# Side-chain swaps in an antibody Fv against YgiN

The surface that this antibody Fv covered on YgiN, a bacterial quinol monooxygenase, was mostly helical, with neighboring strands and a loop at its edges. It mixed hydrophobic side chains with polar and charged ones.

Target sequence: MIKVIAKSFPKEGKVENILELSKELVKETLKENGCIKYEMYQDIKDPNVLIMIEEWETIEDLNSHMASEHFKRIVPKIGEYREKDSEISVCKKLI

Starting Fv: VH: QVQLLQSGAELVRPGSSVKISCKASGYDFANNLMHWVKQRPGQGLEWIGQIFPVFDDTHYNGNFRDKATLTADKSSSTAYMHLSSLTSEDSAVYFCARNKPFRGPFDYWGQGTLVTVSA VL: DIQMTQSPASLSVSVGETVTITCRASENIYKYLIWYQQKQGKSPQLLVYAASKLADGVPSRFSGSGSGTQYSLKINSLQSEDFGSYYCQHKDPFGATFGAGTKLEIK

Binder residues carry HC for the heavy chain or LC for the light chain, and residues without a prefix belong to the target. Numbering runs sequentially along each chain. All structures and binding outcomes here were computed, with no affinity measurements behind them.

In the starting model, HC F52 and HC F55 lay against I59 and V90, while HC F102 rested on L62, M66 and V90. HC D57 hydrogen-bonded to N63. LC P93 and LC F94 covered the helix around N63 and A67, and LC Y30 and LC Y32 met the stretch from K72 to P76. LC K31 and LC K53 formed salt bridges with E80 and D85, respectively. Each mutant was made from the best design so far and compared with it.

## HC G104S

The HC G104S mutant, in CDR-H3, was predicted to bind better. Neither glycine nor serine made steady contact with the target, but nearby HC F102 gained contacts with V4 and I88, while HC R103 lost its hydrogen bond to the M66 backbone. Serine allows fewer backbone conformations than glycine, so it may have helped by shaping the loop. The swap was carried forward.

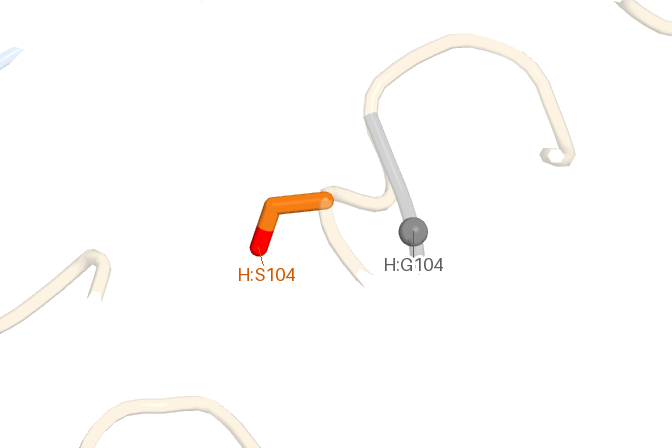
HC G104S, with no target residue near enough to draw; close-ups show the old side chain in gray, the new one in orange and target residues in blue. In every panel, a dashed line is a polar contact in that particular model; a bond that most other predictions lack is treated as absent in the text.

## LC Y32F

With LC Y32F, in CDR-L1, predicted affinity was lower. Phenylalanine lay against K72 and P76 just as tyrosine had. Elsewhere, however, the salt bridge from LC K31 to E80 disappeared, along with the packing of LC Y49 against D85. The tyrosine hydroxyl may have helped position this polar edge, although it had no hydrogen bond to the target itself. Tyrosine was kept.

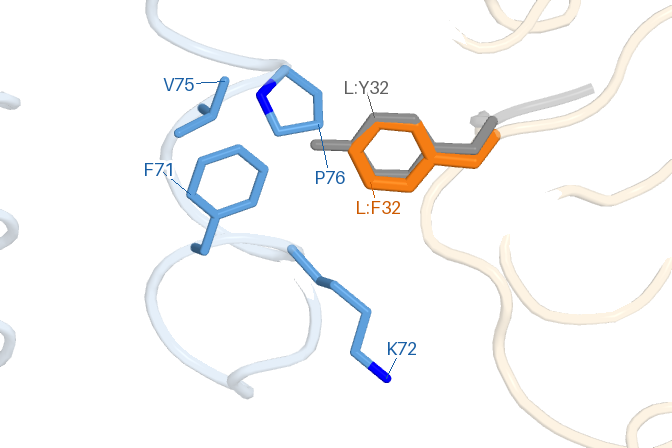
LC Y32F beside target F71, K72, V75 and P76.

## LC F94L

Swapping in leucine to give LC F94L was expected to reduce affinity. This CDR-L3 phenylalanine had covered both N63 and A67, whereas leucine reached only N63. HC H59 gained a hydrogen bond to N63 and LC Y30 met P76, but HC F52 lost I59, LC Y32 lost K72 and LC P93 lost N63. A broad ring probably covered this helix face better than a shorter, branched side chain, and the swap was dropped.

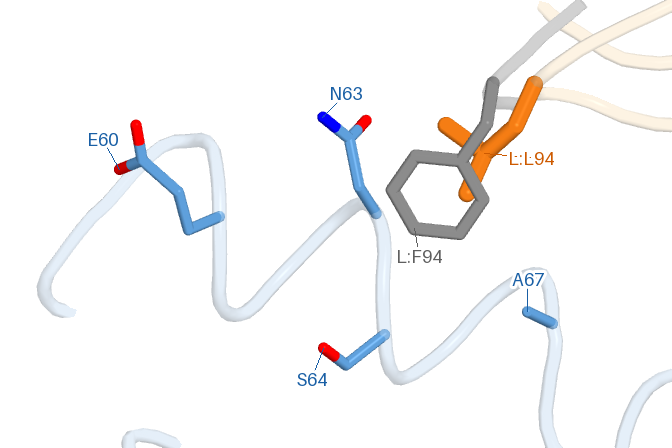
LC F94L with target E60, N63, S64 and A67.

## LC G95S

Predicted binding was weaker for LC G95S. Neither residue at this CDR-L3 position touched the target consistently, yet LC P93 lost its contact with N63. Glycine may have permitted a loop shape that held the proline against the helix. The same glycine-to-serine swap had helped in CDR-H3, so its effect seemed to depend on the loop. Glycine stayed.

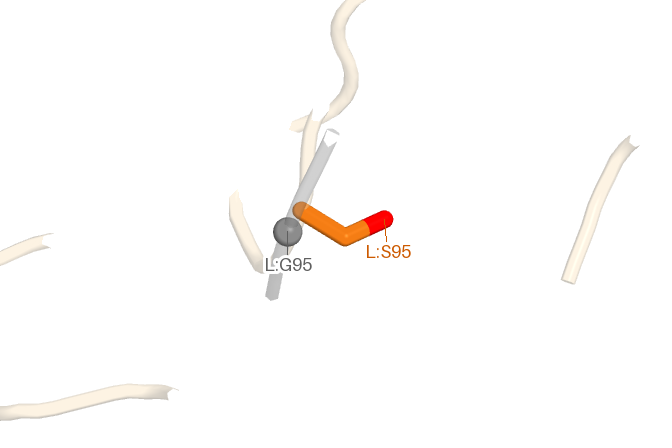
LC G95S, with no target residue close enough to appear.

## LC F94M

The LC F94M mutant was predicted to bind worse. Like leucine, methionine retained N63 but gave up A67, and LC P93 again came away from N63. Methionine is hydrophobic and flexible, so its shortfall suggested that the flat shape of phenylalanine mattered as well as its nonpolar character. The mutant was set aside.

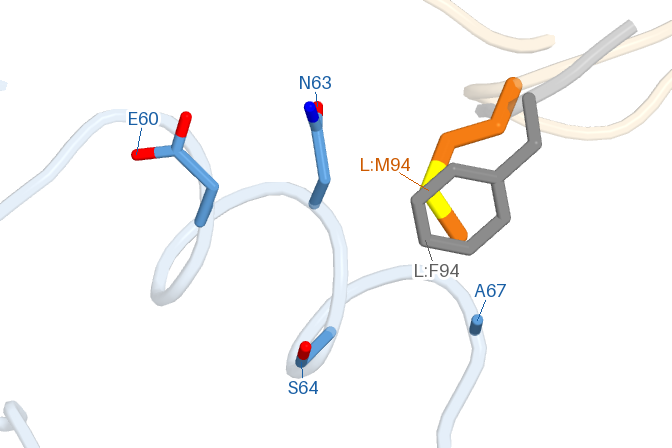
LC F94M near target E60, N63, S64 and A67.

## HC F55H/LC P93L

For HC F55H/LC P93L, predicted affinity was much lower. HC F55, in CDR-H2, had sat against I2, I59 and V90, and LC P93, in CDR-L3, against N63, M66 and A67. The mutant could not be placed reliably on the target, so its contacts were unknown. Histidine would bring polarity to a hydrophobic patch, and leucine would remove proline's backbone constraint. Either could have been responsible, and neither was kept.

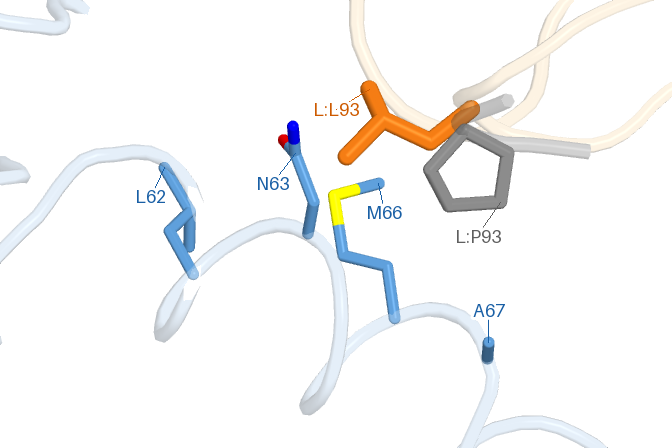
LC P93L with target L62, N63, M66 and A67.

## HC F52A/F102Y

Combining HC F52A with HC F102Y was expected to reduce affinity sharply. In CDR-H2, alanine gave up the contacts that HC F52 had made with I59 and V90. In CDR-H3, tyrosine retained those of HC F102 with V4, L62, M66 and I88, reached F71 and hydrogen-bonded to E54. HC D57 also lost its hydrogen bond to N63.

Removing a ring from the hydrophobic patch could have been costly, as could burying a hydroxyl, even one with a partner. The pair did not separate these possibilities, and both swaps were discarded.

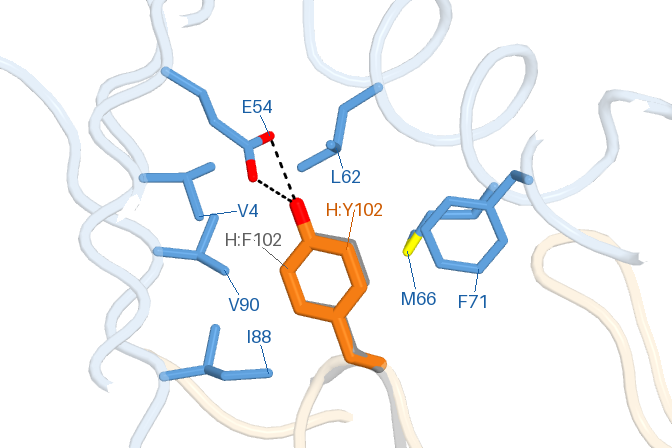
HC F102Y among target V4, E54, L62, M66, F71, I88 and V90.

## HC N31V/F106L

Predicted binding was stronger with HC N31V/F106L. In CDR-H1, valine only grazed V90, as asparagine had, and the CDR-H3 position made no steady target contact as either phenylalanine or leucine. HC R103 regained its hydrogen bond to the M66 backbone, while HC F52 lost V90. These contacts did not clearly explain the gain, and neither swap could be credited alone. Both went into the best design so far.

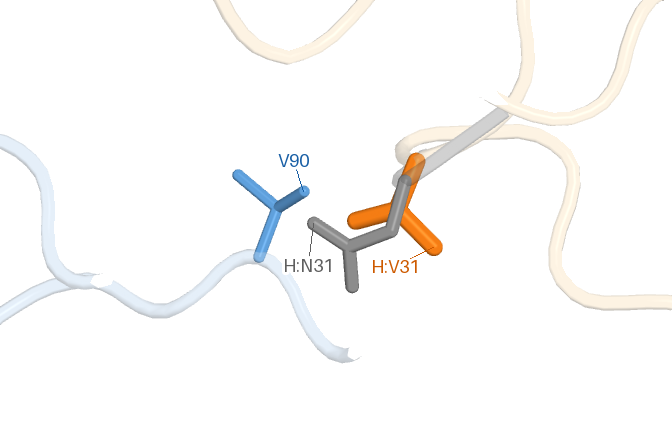
HC N31V next to target V90.

## HC R103L

The CDR-H3 swap HC R103L was expected to enhance affinity. Arginine had hydrogen-bonded to the M66 backbone and leaned against F71. Leucine merely brushed these residues, and HC F102 lost I88, so added contact could not account for the result. A compact, uncharged side chain may have been easier to accommodate beside M66 and F71, since arginine pays a price for shedding water and losing mobility. Leucine was carried forward.

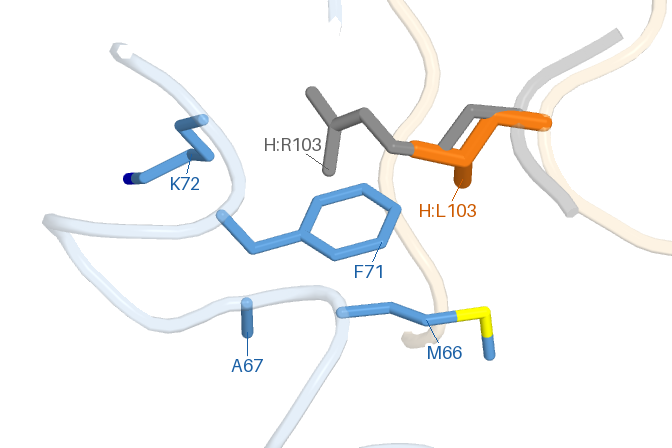
HC R103L alongside target M66, A67, F71 and K72.

## HC L103Y

At the same position, HC L103Y gave a lower predicted affinity. Tyrosine restored the hydrogen bond to the M66 backbone and pressed against M66 and F71, but LC P93 lost A67. Both arginine and tyrosine had thus made that bond and fared worse than leucine. Their larger, more polar side chains may have cost more to fit than the bond returned. Leucine remained.

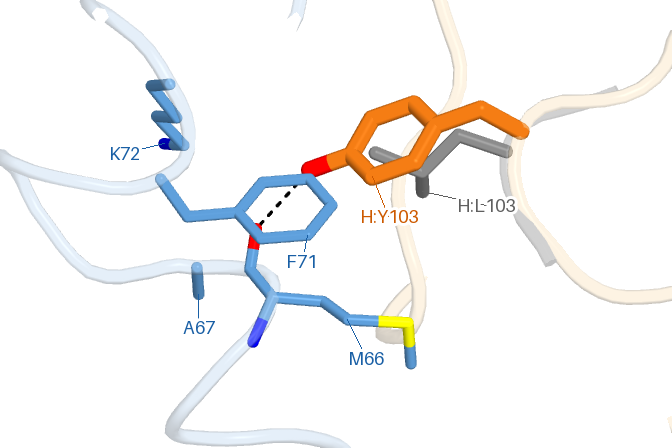
HC L103Y facing target M66, A67, F71 and K72.

## HC P101D

The HC P101D mutant was predicted to bind far worse. This CDR-H3 proline had rested on V90, whereas aspartate found no steady partner. Its neighbor HC F102 lost L62 and V90 and picked up N63. LC F94 gained S64, and LC Y49 lost its packing against D85. Replacing a rigid, nonpolar residue with a charged one probably both suited V90 poorly and let the adjacent ring shift. Proline was retained.

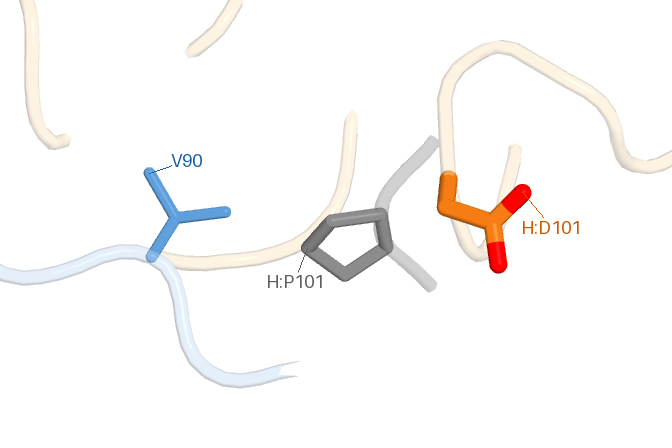
HC P101D beside target V90.

## HC F102M/LC P93L

Predicted binding was much weaker for HC F102M/LC P93L. HC F102 had contacted L62, M66 and V90; methionine kept M66 but traded the others for F71 and I88. Leucine in place of LC P93 held N63 and M66 but lost A67. HC F52 regained V90, while HC D57 lost both its packing against I59 and its hydrogen bond to N63.

Both mutants containing LC P93L had fared badly, which cast suspicion on it, but each also replaced an interface phenylalanine. The cause stayed unresolved, and the pair was dropped.

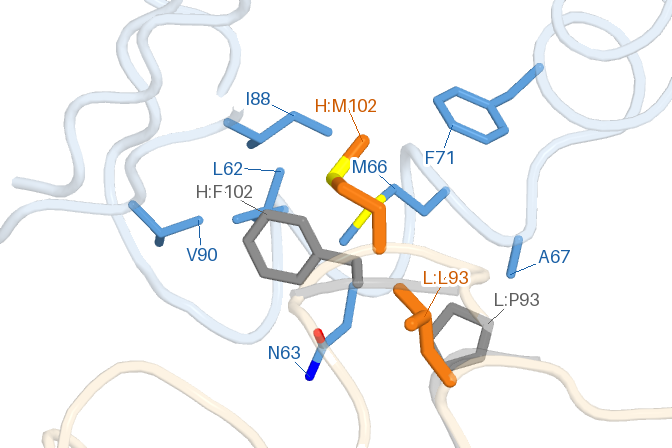
HC F102M/LC P93L with target L62, N63, M66, A67, F71, I88 and V90.

## LC K31H

LC K31H, in CDR-L1, left predicted affinity about the same. In the best design so far, the lysine's original salt bridge with E80 had already faded to a marginal contact. Histidine made no steady contact, and HC F102 regained I88. There was apparently little to lose at this position, but with no clear gain, lysine stayed.

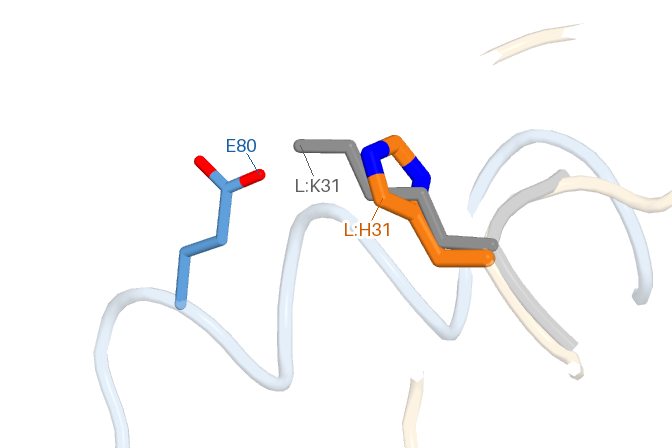
LC K31H near target E80.

## LC F94K

Introducing LC F94K was expected to reduce affinity. Where phenylalanine had covered N63 and A67, lysine only skimmed N63 and S64, and LC P93 also lost A67. Leucine, methionine and lysine had each given up the A67 contact, supporting the inference that this site favored a broad aromatic face. Phenylalanine was kept.

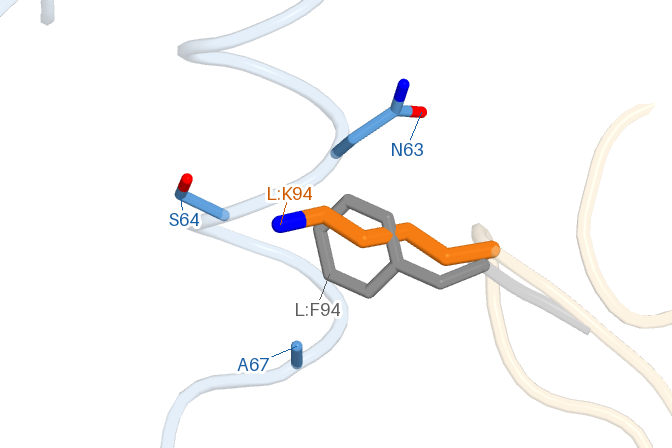
LC F94K with target N63, S64 and A67.

## LC Y30H

Predicted binding was essentially unchanged by LC Y30H. This CDR-L1 tyrosine had lain against K72 and R73. Histidine kept K72 and added a hydrogen bond to its backbone, but no longer reached R73. The gain and loss may have offset each other, and the swap was not adopted.

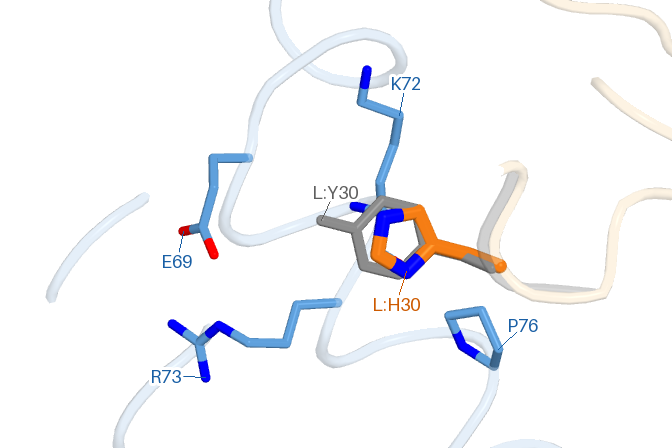
LC Y30H among target E69, K72, R73 and P76.

## The resulting design

The best design overall carried HC N31V/R103L/G104S/F106L with an unchanged light chain. It was predicted to bind far better than the starting Fv, and its interface was modelled with confidence.

Final Fv: VH: QVQLLQSGAELVRPGSSVKISCKASGYDFAVNLMHWVKQRPGQGLEWIGQIFPVFDDTHYNGNFRDKATLTADKSSSTAYMHLSSLTSEDSAVYFCARNKPFLSPLDYWGQGTLVTVSA VL: DIQMTQSPASLSVSVGETVTITCRASENIYKYLIWYQQKQGKSPQLLVYAASKLADGVPSRFSGSGSGTQYSLKINSLQSEDFGSYYCQHKDPFGATFGAGTKLEIK

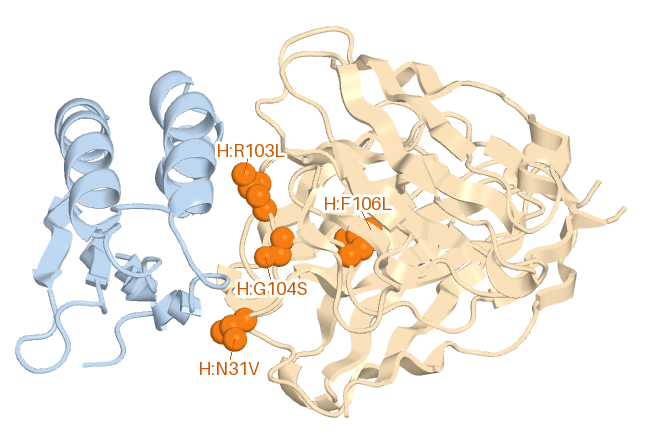
The whole final complex, with the target in pale blue, the binder in pale orange and side chains that differ from the start as orange spheres.

## What the predictions favor against YgiN

The predictions favored nonpolar cover over I2, I59, L62, M66 and V90, supplied by HC F52, HC F55, HC P101 and HC F102. Aspartate at HC 101 was strongly disfavored. The three phenylalanines were changed only in double mutants, all much weaker in predicted binding, so their individual importance remained uncertain.

Around N63 and A67, the preferred arrangement was LC P93, an aromatic LC F94 and a flexible LC G95. Leucine, methionine or lysine at LC 94 and serine at LC 95 were swaps to avoid. Tyrosine was preferred to phenylalanine at LC 32, beside P76, whereas LC 30 and LC 31 each tolerated histidine. The final model also retained polar links from HC D57 to N63 and from LC Y49 and LC K53 to D85, though these residues were never swapped.

The predicted gains came from heavy-chain positions that ended with little or no target contact: serine at HC 104, compact leucine at HC 103, and the HC V31/L106 pair. Overall, the predictions favored preserving the ring-rich contact surface and adjusting the residues around it, without assuming that an extra hydrogen bond would help.